# Minibinder edits against propanediol dehydratase

The target is propanediol dehydratase from Lactobacillaceae.

Target sequence: MAIDNDKPAIFIALPSKLNNKLPDNLEPMVNGIEEEQIPFQTMHVESSDSAVDRAYQAAVASRLSVGISFDDQQIVVHYKNLKPNEPLFVVPIDNPTNIRKIGANAARLVKGVPFKK

Starting binder sequence: HLSPAARRLAREMLALLDKITKRSKDKIVVEQIRGYAEAVRGGEVSIEPLEGIKAVLRVIRDGTTDPQLLRYIEEAREVIDELIEELKAAMQ

The two are predicted to dock like this:
């Protein structure tokens, strides 16, 4: 319950699950965020079947305006002032290098630097 | 090595990006656009960075009601789309 909302962080909205743990196959994503030196926190949102909706709600809640969520097949990166149904990035969950890259690129949006290729 | 058409489009894009950065009030995304512009001036004209520029332009578009800025963003998007098509044609 006590999420530290005073600390600026990228927010990662977990699907409606009972645990607070990021799936192991997505750990490269947070490693990518951390290598760019931007903090993140996980959170839960009120139910949505859509990773896009969860990512948007996370972006709105984040003081850094960047939200991430995911489902079984894709990672969604969103930003607070985008239209809710038009996320910034949607990428498949396929290999650790791409997963790490999308985490780094979410952080690079915060830093104001060009995205990684 | 860029075609003459791609070089013209890249110059048009850079001119529009300059106008956008001068009008946008979002300092972080302005710096991101400037980073892209620097890379393009150094010769980095490829599809992935151009898609990145379009993504940042959507962030700026959705955060403003300034009609002139919105016009510049739409013009830039059109130029970037043409540049991407020119680059794809060169790749076959």
């Amino acid at each position: 319950m006590a999420i530290d909302n005073d600390k600026p962080a990228i927010f990662i909205a977990l699907p409606s699950k009972l645990n607070n743990k990021l799936p192991d196959n997505l750990e490269p994503m947070v490693n990518g965020i951390e290598e760019e030196q931007i903090p993140f926190q996980t959170m839960h949102v009120e139910s949505s079947d859509s990773a896009v909706d969860r990512a948007y709600q996370a972006a709105v809640a984040s003081r850094l305006s960047v939200g991430i969520s995911f489902d079984d097949q894709q990672i969604v990166v969103h930003y607070k002032n985008l239209k809710p149904n038009e996320p910034l990035f949607v990428v498949p969950i396929d290999n650790p290098t791409n997963i790490r890259k999308i985490g780094a690129n979410a952080a690079r949006l915060v830093k104001g630097v060009p995205f990684k290729k | 090595h860029l075609s003459p058409a791609a070089r013209r489009l890249a110059r048009e894009m850079l001119a529009l990006l300059d106008k956008i950065t001068k009008r946008s009030k979002d300092k972080i995304v302005v710096e991101q656009i400037r980073g892209y512009a620097e890379a393009v001036r150094g010769g980095e004209v490829s599809i992935e960075p151009l898609e990145g520029i379009k993504a940042v332009l959507r962030v700026i578009r959705d955060g403003t009601t300034d009609p002139q800025l919105l016009r510049y963003i739409e013009e830039a998007r059109e130029v970037i789309d043409e540049l991407i098509e020119e680059l794809k044609a060169a790749m076959q």

All structures and changes in binding described here are computed, not measured.

## Glu44→Lys

The Glu44→Lys candidate is predicted to engage the target far less strongly than the starting design. Glu44, in a binder loop, forms a salt bridge with target Lys117. The candidate cannot be placed reliably, but swapping that attraction for two neighbouring positive charges plausibly explains the loss.

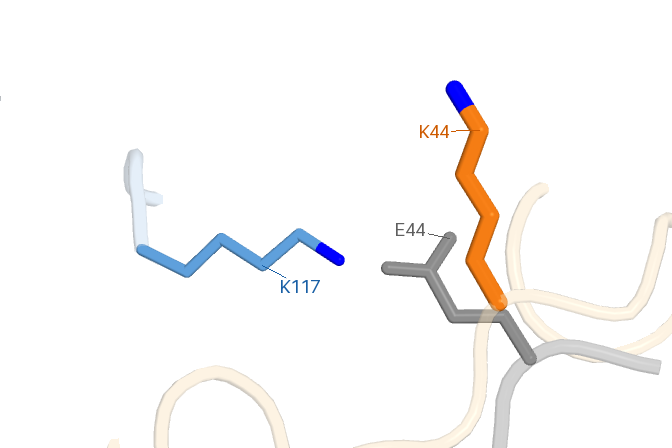
Glu44→Lys beside target Lys117, with the old side chain gray, the new one orange and the target blue. Each close-up shows one of several predicted models, with close polar atoms joined by dashes; the text goes by what most predictions agree on, which may be fewer bonds.

## Ala6→Ser, Thr21→Ile, Arg58→Lys and Asp62→Ser

With these four edits in place, the binder is expected to underperform the starting design. Ala6 and Thr21, in helix 1, make no lasting target contact. In helix 3, Arg58 hydrogen-bonds to the backbone of target Glu86, Pro87 and Leu88, and Asp62 to that of Lys83. Lysine may be unable to reproduce arginine's spread of bonds, though the new geometry is uncertain and no edit is isolated.

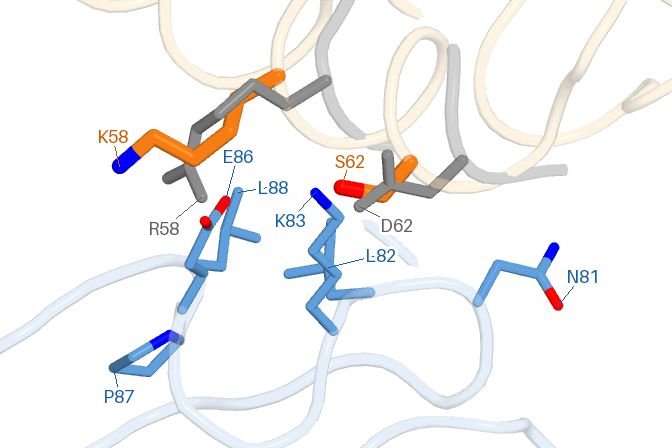
Asp62→Ser and Arg58→Lys near target Leu82, Lys83 and Glu86 to Leu88.

## Asp62→Phe

Asp62→Phe likely disfavors complex formation severely. Asp62 rests against target Leu82 and bonds to the Lys83 backbone, although it lies near the like-charged Glu86. Phenylalanine removes that charge but cannot make the bond, and may be too bulky beside this target loop. No dependable model shows where the ring goes.

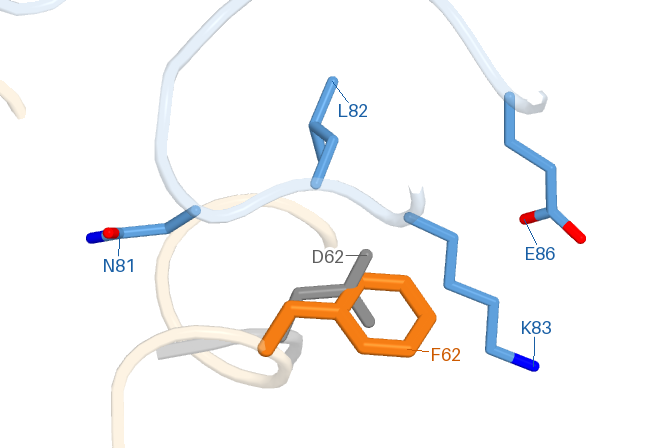
Asp62→Phe with target Asn81, Leu82, Lys83 and Glu86.

## Gly63→Ser

With Gly63→Ser, predicted affinity decreases. Gly63, in helix 3, only grazes target Asn81. The candidate's placement is unresolved, but there may be little room here for even a small side chain.

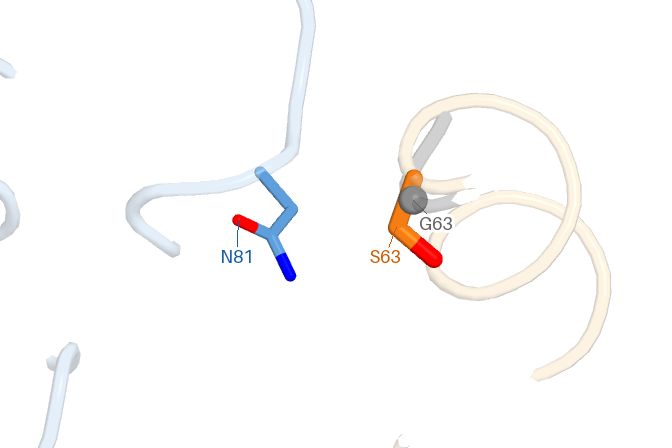
Gly63→Ser beside target Asn81.

## Glu48→Asp

Modelled binding under Glu48→Asp is impaired. Glu48, in helix 3, lies against target Lys117. Aspartate keeps the charge but is one methylene shorter, so reach may matter, although there is no trustworthy complex to check this against.

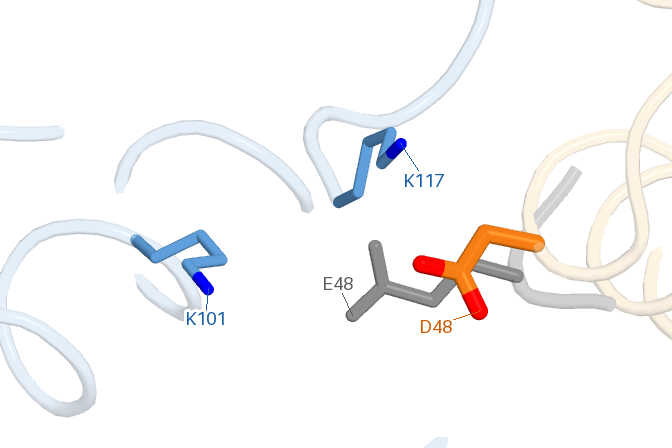
Glu48→Asp with target Lys101 and Lys117.

## Ala55→Phe

Ala55→Phe is predicted to leave the binder less able to bind. Ala55, in helix 3, lightly contacts target Leu88, Phe89 and Phe115. That hydrophobic patch should welcome a nonpolar group, so the ring is perhaps simply too large; its position remains uncertain.

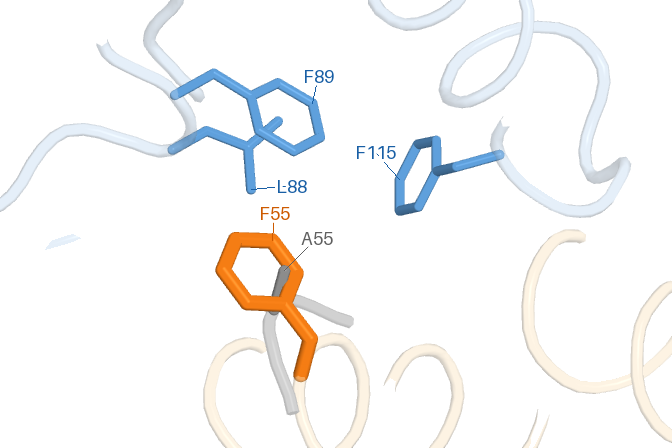
Ala55→Phe among target Leu88, Phe89 and Phe115.

## Gly63→Lys

The Gly63→Lys candidate is computed to engage the target much less strongly than the starting design. It finds no well-defined binding mode. Lysine costs more than serine at this spot beside target Asn81, which fits a shortage of space, though its charge could also contribute.

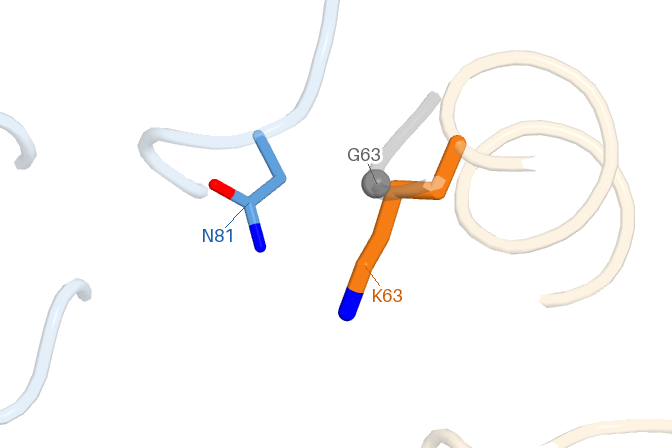
Gly63→Lys next to target Asn81.

## Glu44→Phe

With Glu44→Phe in place, the binder is predicted to underperform the starting design. Phenylalanine cannot form the salt bridge to target Lys117, and its own contacts are unclear. The penalty is milder than with lysine, as one would expect if removing the charge costs less than reversing it.

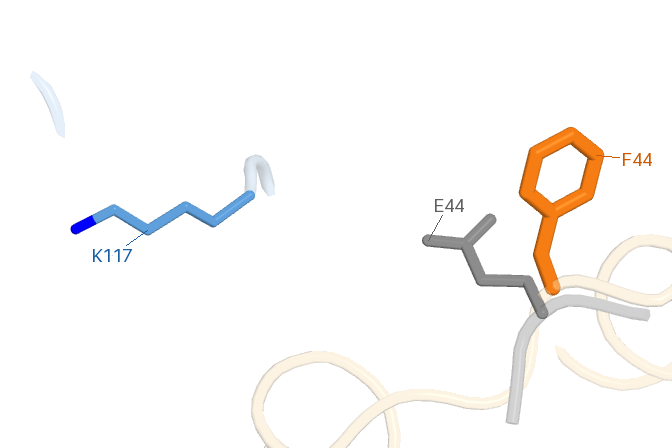
Glu44→Phe beside target Lys117.

## Glu31→Lys, Pro49→Thr, Ala55→Val and Asp62→Ser

Together, these edits are predicted to favor complex formation greatly, and all four are carried forward in what is now the current lead. In helix 2, Glu31 only brushes target Gly112, whereas Lys31 lies against Lys111 and Gly112 and hydrogen-bonds to the Lys111 backbone. Val55 settles against target Phe89 and Phe115, apparently filling space that alanine leaves empty. Ser62 keeps the contact with target Leu82, giving up the Lys83 bond but also the negative charge near Glu86. Position 49, in helix 3, has no persistent contact either way.

Elsewhere, binder Asp26 and Ile28 gain contact with target Tyr79, and Asp26 bonds to Asn81, while binder Gln32 loses its backbone bond to Gly112. No single edit can take the credit.

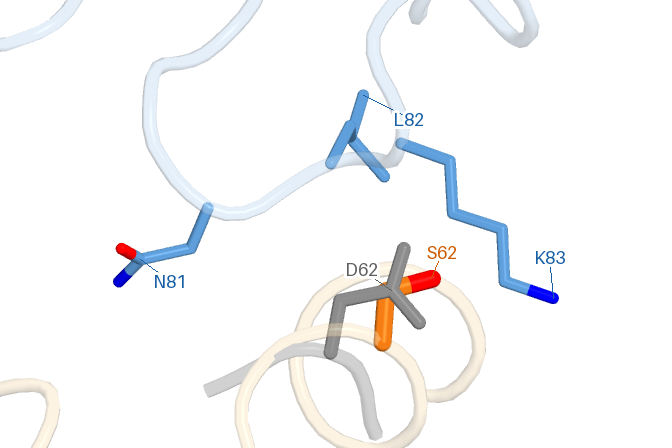
Asp62→Ser with target Asn81, Leu82 and Lys83.

## Ile28→Tyr, Lys31→Tyr, Gly35→Leu and Val55→Ile

With these edits, affinity is expected to fall far below the current lead's. Along helix 2, Ile28 meets target Tyr79 and Leu109, Lys31 bonds to the Lys111 backbone, and Gly35 skims Gly112 and Pro114. Val55 sits against the target's two phenylalanines. Every replacement adds bulk, so crowding is plausible, but no reliable complex emerges to locate it.

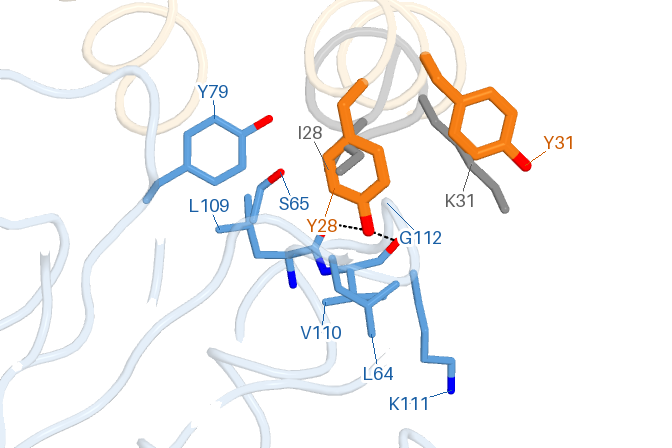
Ile28→Tyr and Lys31→Tyr near target Tyr79 and Leu109 to Gly112.

## Val29→Gln

Predicted binding under Val29→Gln is improved, and this candidate becomes the current lead. Val29, in helix 2, contacts target Tyr79. Glutamine instead lies against target Leu109 and hydrogen-bonds to its backbone near the end of a helix, where carbonyls often lack partners.

Binder Gln32 regains its backbone bond to Gly112, Val55 adds contact with target Leu88, and Arg58 picks up a bond to the Glu86 backbone. These gains seem to outweigh binder Asp26 losing its hold on Tyr79 and Asn81.

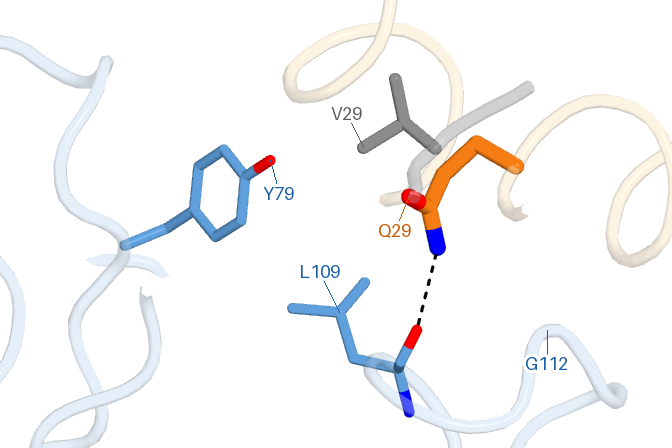
Val29→Gln with target Tyr79, Leu109 and Gly112.

## Ile28→Phe, Tyr36→Ile, Arg58→Phe and Ser62→Trp

These edits are predicted to leave the binder far less able to bind. In the current lead, Tyr36 of helix 2 rests on target Pro114 and bonds to the Phe115 backbone, while Arg58 bonds to the backbone of Glu86 and Pro87. Ser62 meets target Asn81, and Ile28 is now peripheral. Losing the tyrosine and arginine polar groups may be responsible, but the edits are confounded and the new arrangement is undetermined.

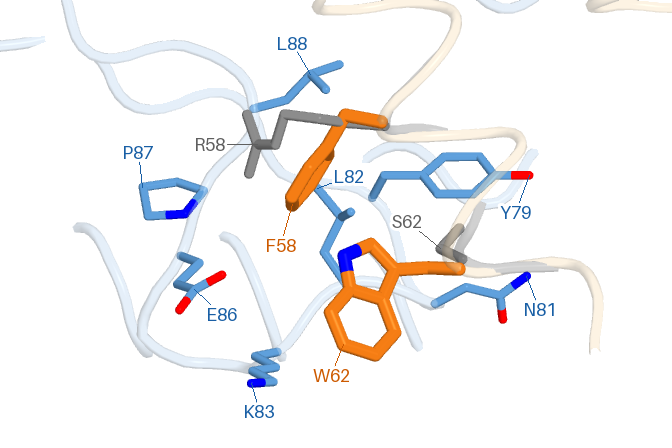
Arg58→Phe and Ser62→Trp, overlaid on the current lead's pose, near target Asn81, Leu82, Glu86 and Pro87.

## Gln32→Ile

The Gln32→Ile candidate is modelled to engage the target far less strongly than the current lead. Gln32, in helix 2, lies along target Gly112 and Val113, pairing backbone to backbone with the first and bonding to the backbone of the second. Isoleucine contacts both, plus Leu109, but neither hydrogen bond survives. Binder Lys31 also loses its bond to Lys111, and Glu48 its contact with Lys117. Nonpolar contact appears a poor substitute for hydrogen bonding along this target loop.

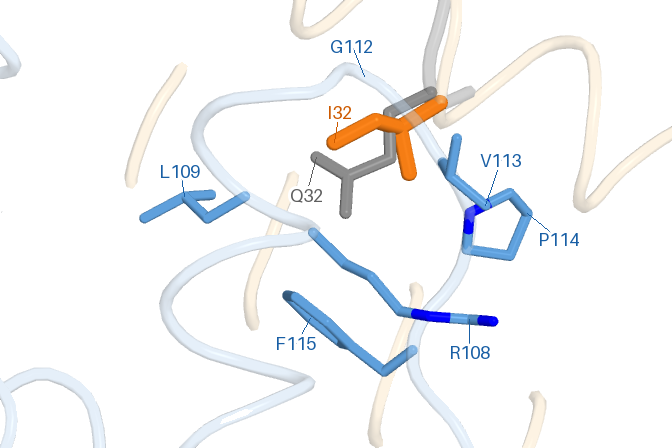
Gln32→Ile with target Leu109 and Gly112 to Phe115.

## Gly52→Gln

With Gly52→Gln in place, the binder roughly matches the current lead in predicted binding, and the edit is not kept. Gly52, in helix 3, scarcely reaches target Phe115; glutamine lies against it and bonds to the Lys116 backbone. The contacts do not explain why this brings no gain.

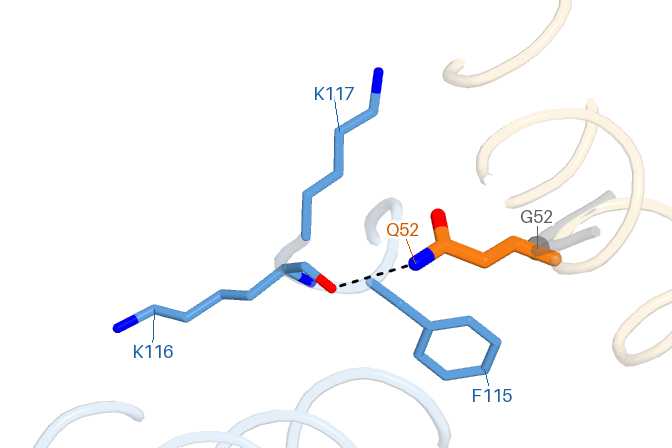
Gly52→Gln beside target Phe115, Lys116 and Lys117.

## Ile28→Pro

Ile28→Pro likely leaves complex formation about unchanged, and is not carried forward. Ile28 only skirts target Leu109 to Gly112, and proline makes similarly faint contact, while binder Gln32 adds contact with Phe115. This position seems to bear little load in the current lead.

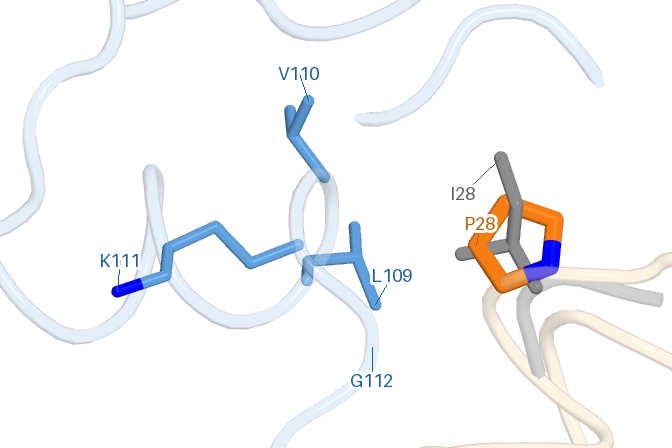
Ile28→Pro near target Leu109, Val110, Lys111 and Gly112.

## Ile28→Asn, Glu48→Leu, Gly52→Asp and Ser62→Gln

With these four edits, affinity is expected to decrease. Asn28 gains a bond to the target's Val110 backbone, Asp52 and Gln32 meet target Phe115, and Gln62 trades target Asn81 for Leu82 and a bond to the Lys83 backbone. Leu48 still touches target Lys117. These contacts do not account for the decline, although losing the negative charge beside Lys117 might contribute.

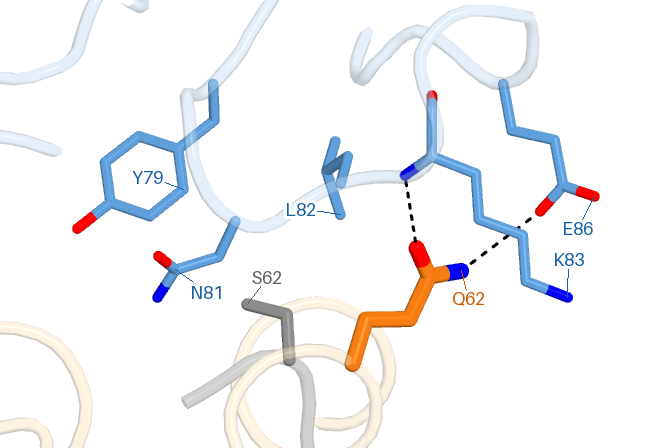
Ser62→Gln with target Asn81, Leu82, Lys83 and Glu86.

## Gln32→Val, Val55→Leu, Arg58→Met and Ser62→Ile

Computed binding under these edits is heavily impaired. Gln32 and Arg58 give way to side chains that cannot donate hydrogen bonds to the target backbone. Leucine changes the shape offered to the target's hydrophobic patch, and isoleucine enlarges the residue beside Asn81. The candidate has no settled placement, but the result echoes Gln32→Ile alone.

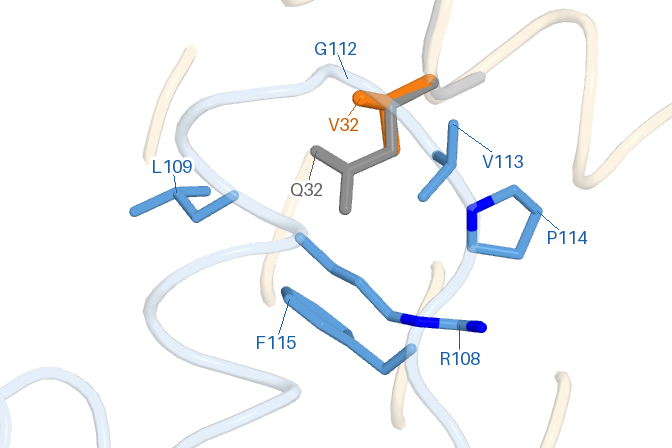
Gln32→Val, overlaid on the current lead's pose, near target Leu109 and Gly112 to Phe115.

## Ser62→Ile

Ser62→Ile is predicted to leave the binder less able to bind than the current lead. Serine contacts target Asn81, whereas isoleucine spreads across Tyr79, Asn81 and Leu82. Meanwhile, binder Arg58 shifts a backbone bond from target Glu86 to Leu88. The added bulk may disturb the neighbouring fit more than its extra contact repays.

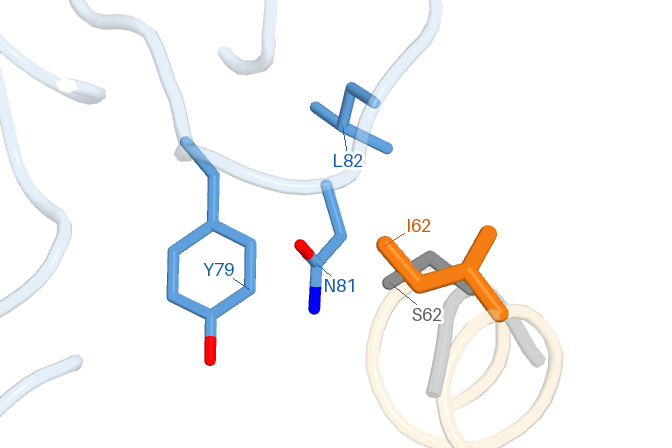
Ser62→Ile with target Tyr79, Asn81 and Leu82.

## What this target wants from a binder

The best design carries Val29→Gln, Glu31→Lys, Pro49→Thr, Ala55→Val and Asp62→Ser, and is predicted to bind far better than the starting design.

Final sequence: HLSPAARRLAREMLALLDKITKRSKDKIQVKQIRGYAEAVRGGEVSIETLEGIKVVLRVIRSGTTDPQLLRYIEEAREVIDELIEELKAAMQ

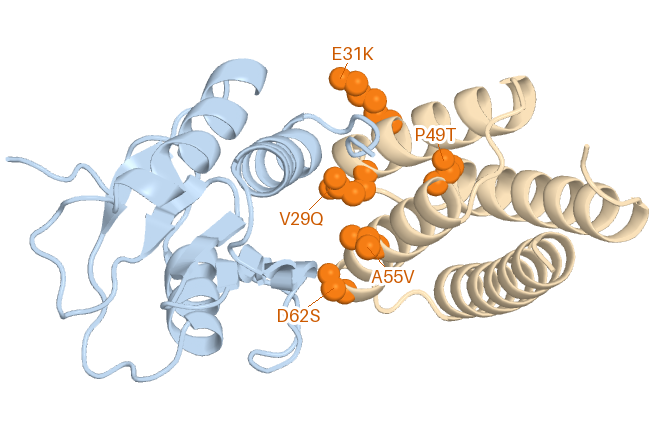
The whole final complex, with the target pale blue, the binder pale orange and side chains that differ from the start as orange spheres.

The predictions favor long polar side chains that hydrogen-bond to exposed target backbone. On binder helix 2, Gln29, Lys31, Gln32 and Tyr36 follow the target from Leu109 to Phe115, with single edits supporting both glutamines. On helix 3, Arg58 holds the backbone of target Glu86 and Pro87, though it is never edited alone.

Compact hydrophobic residues supply the packing: binder Val55 against target Leu88, Phe89 and Phe115, Val56 against Phe115, and Val59 against Tyr79. Glutamate is preferred at binder positions 44 and 48, near target Lys117, although only Glu48 shows that contact in the final model. Beside target Asn81, the predictions favor small residues, Ser62 and Gly63.

They argue against nonpolar replacements for Gln32, positive charge at 44, a shorter acid at 48, phenylalanine at 55 and added bulk at 62 or 63. Extra contacts alone do not reliably improve predicted binding.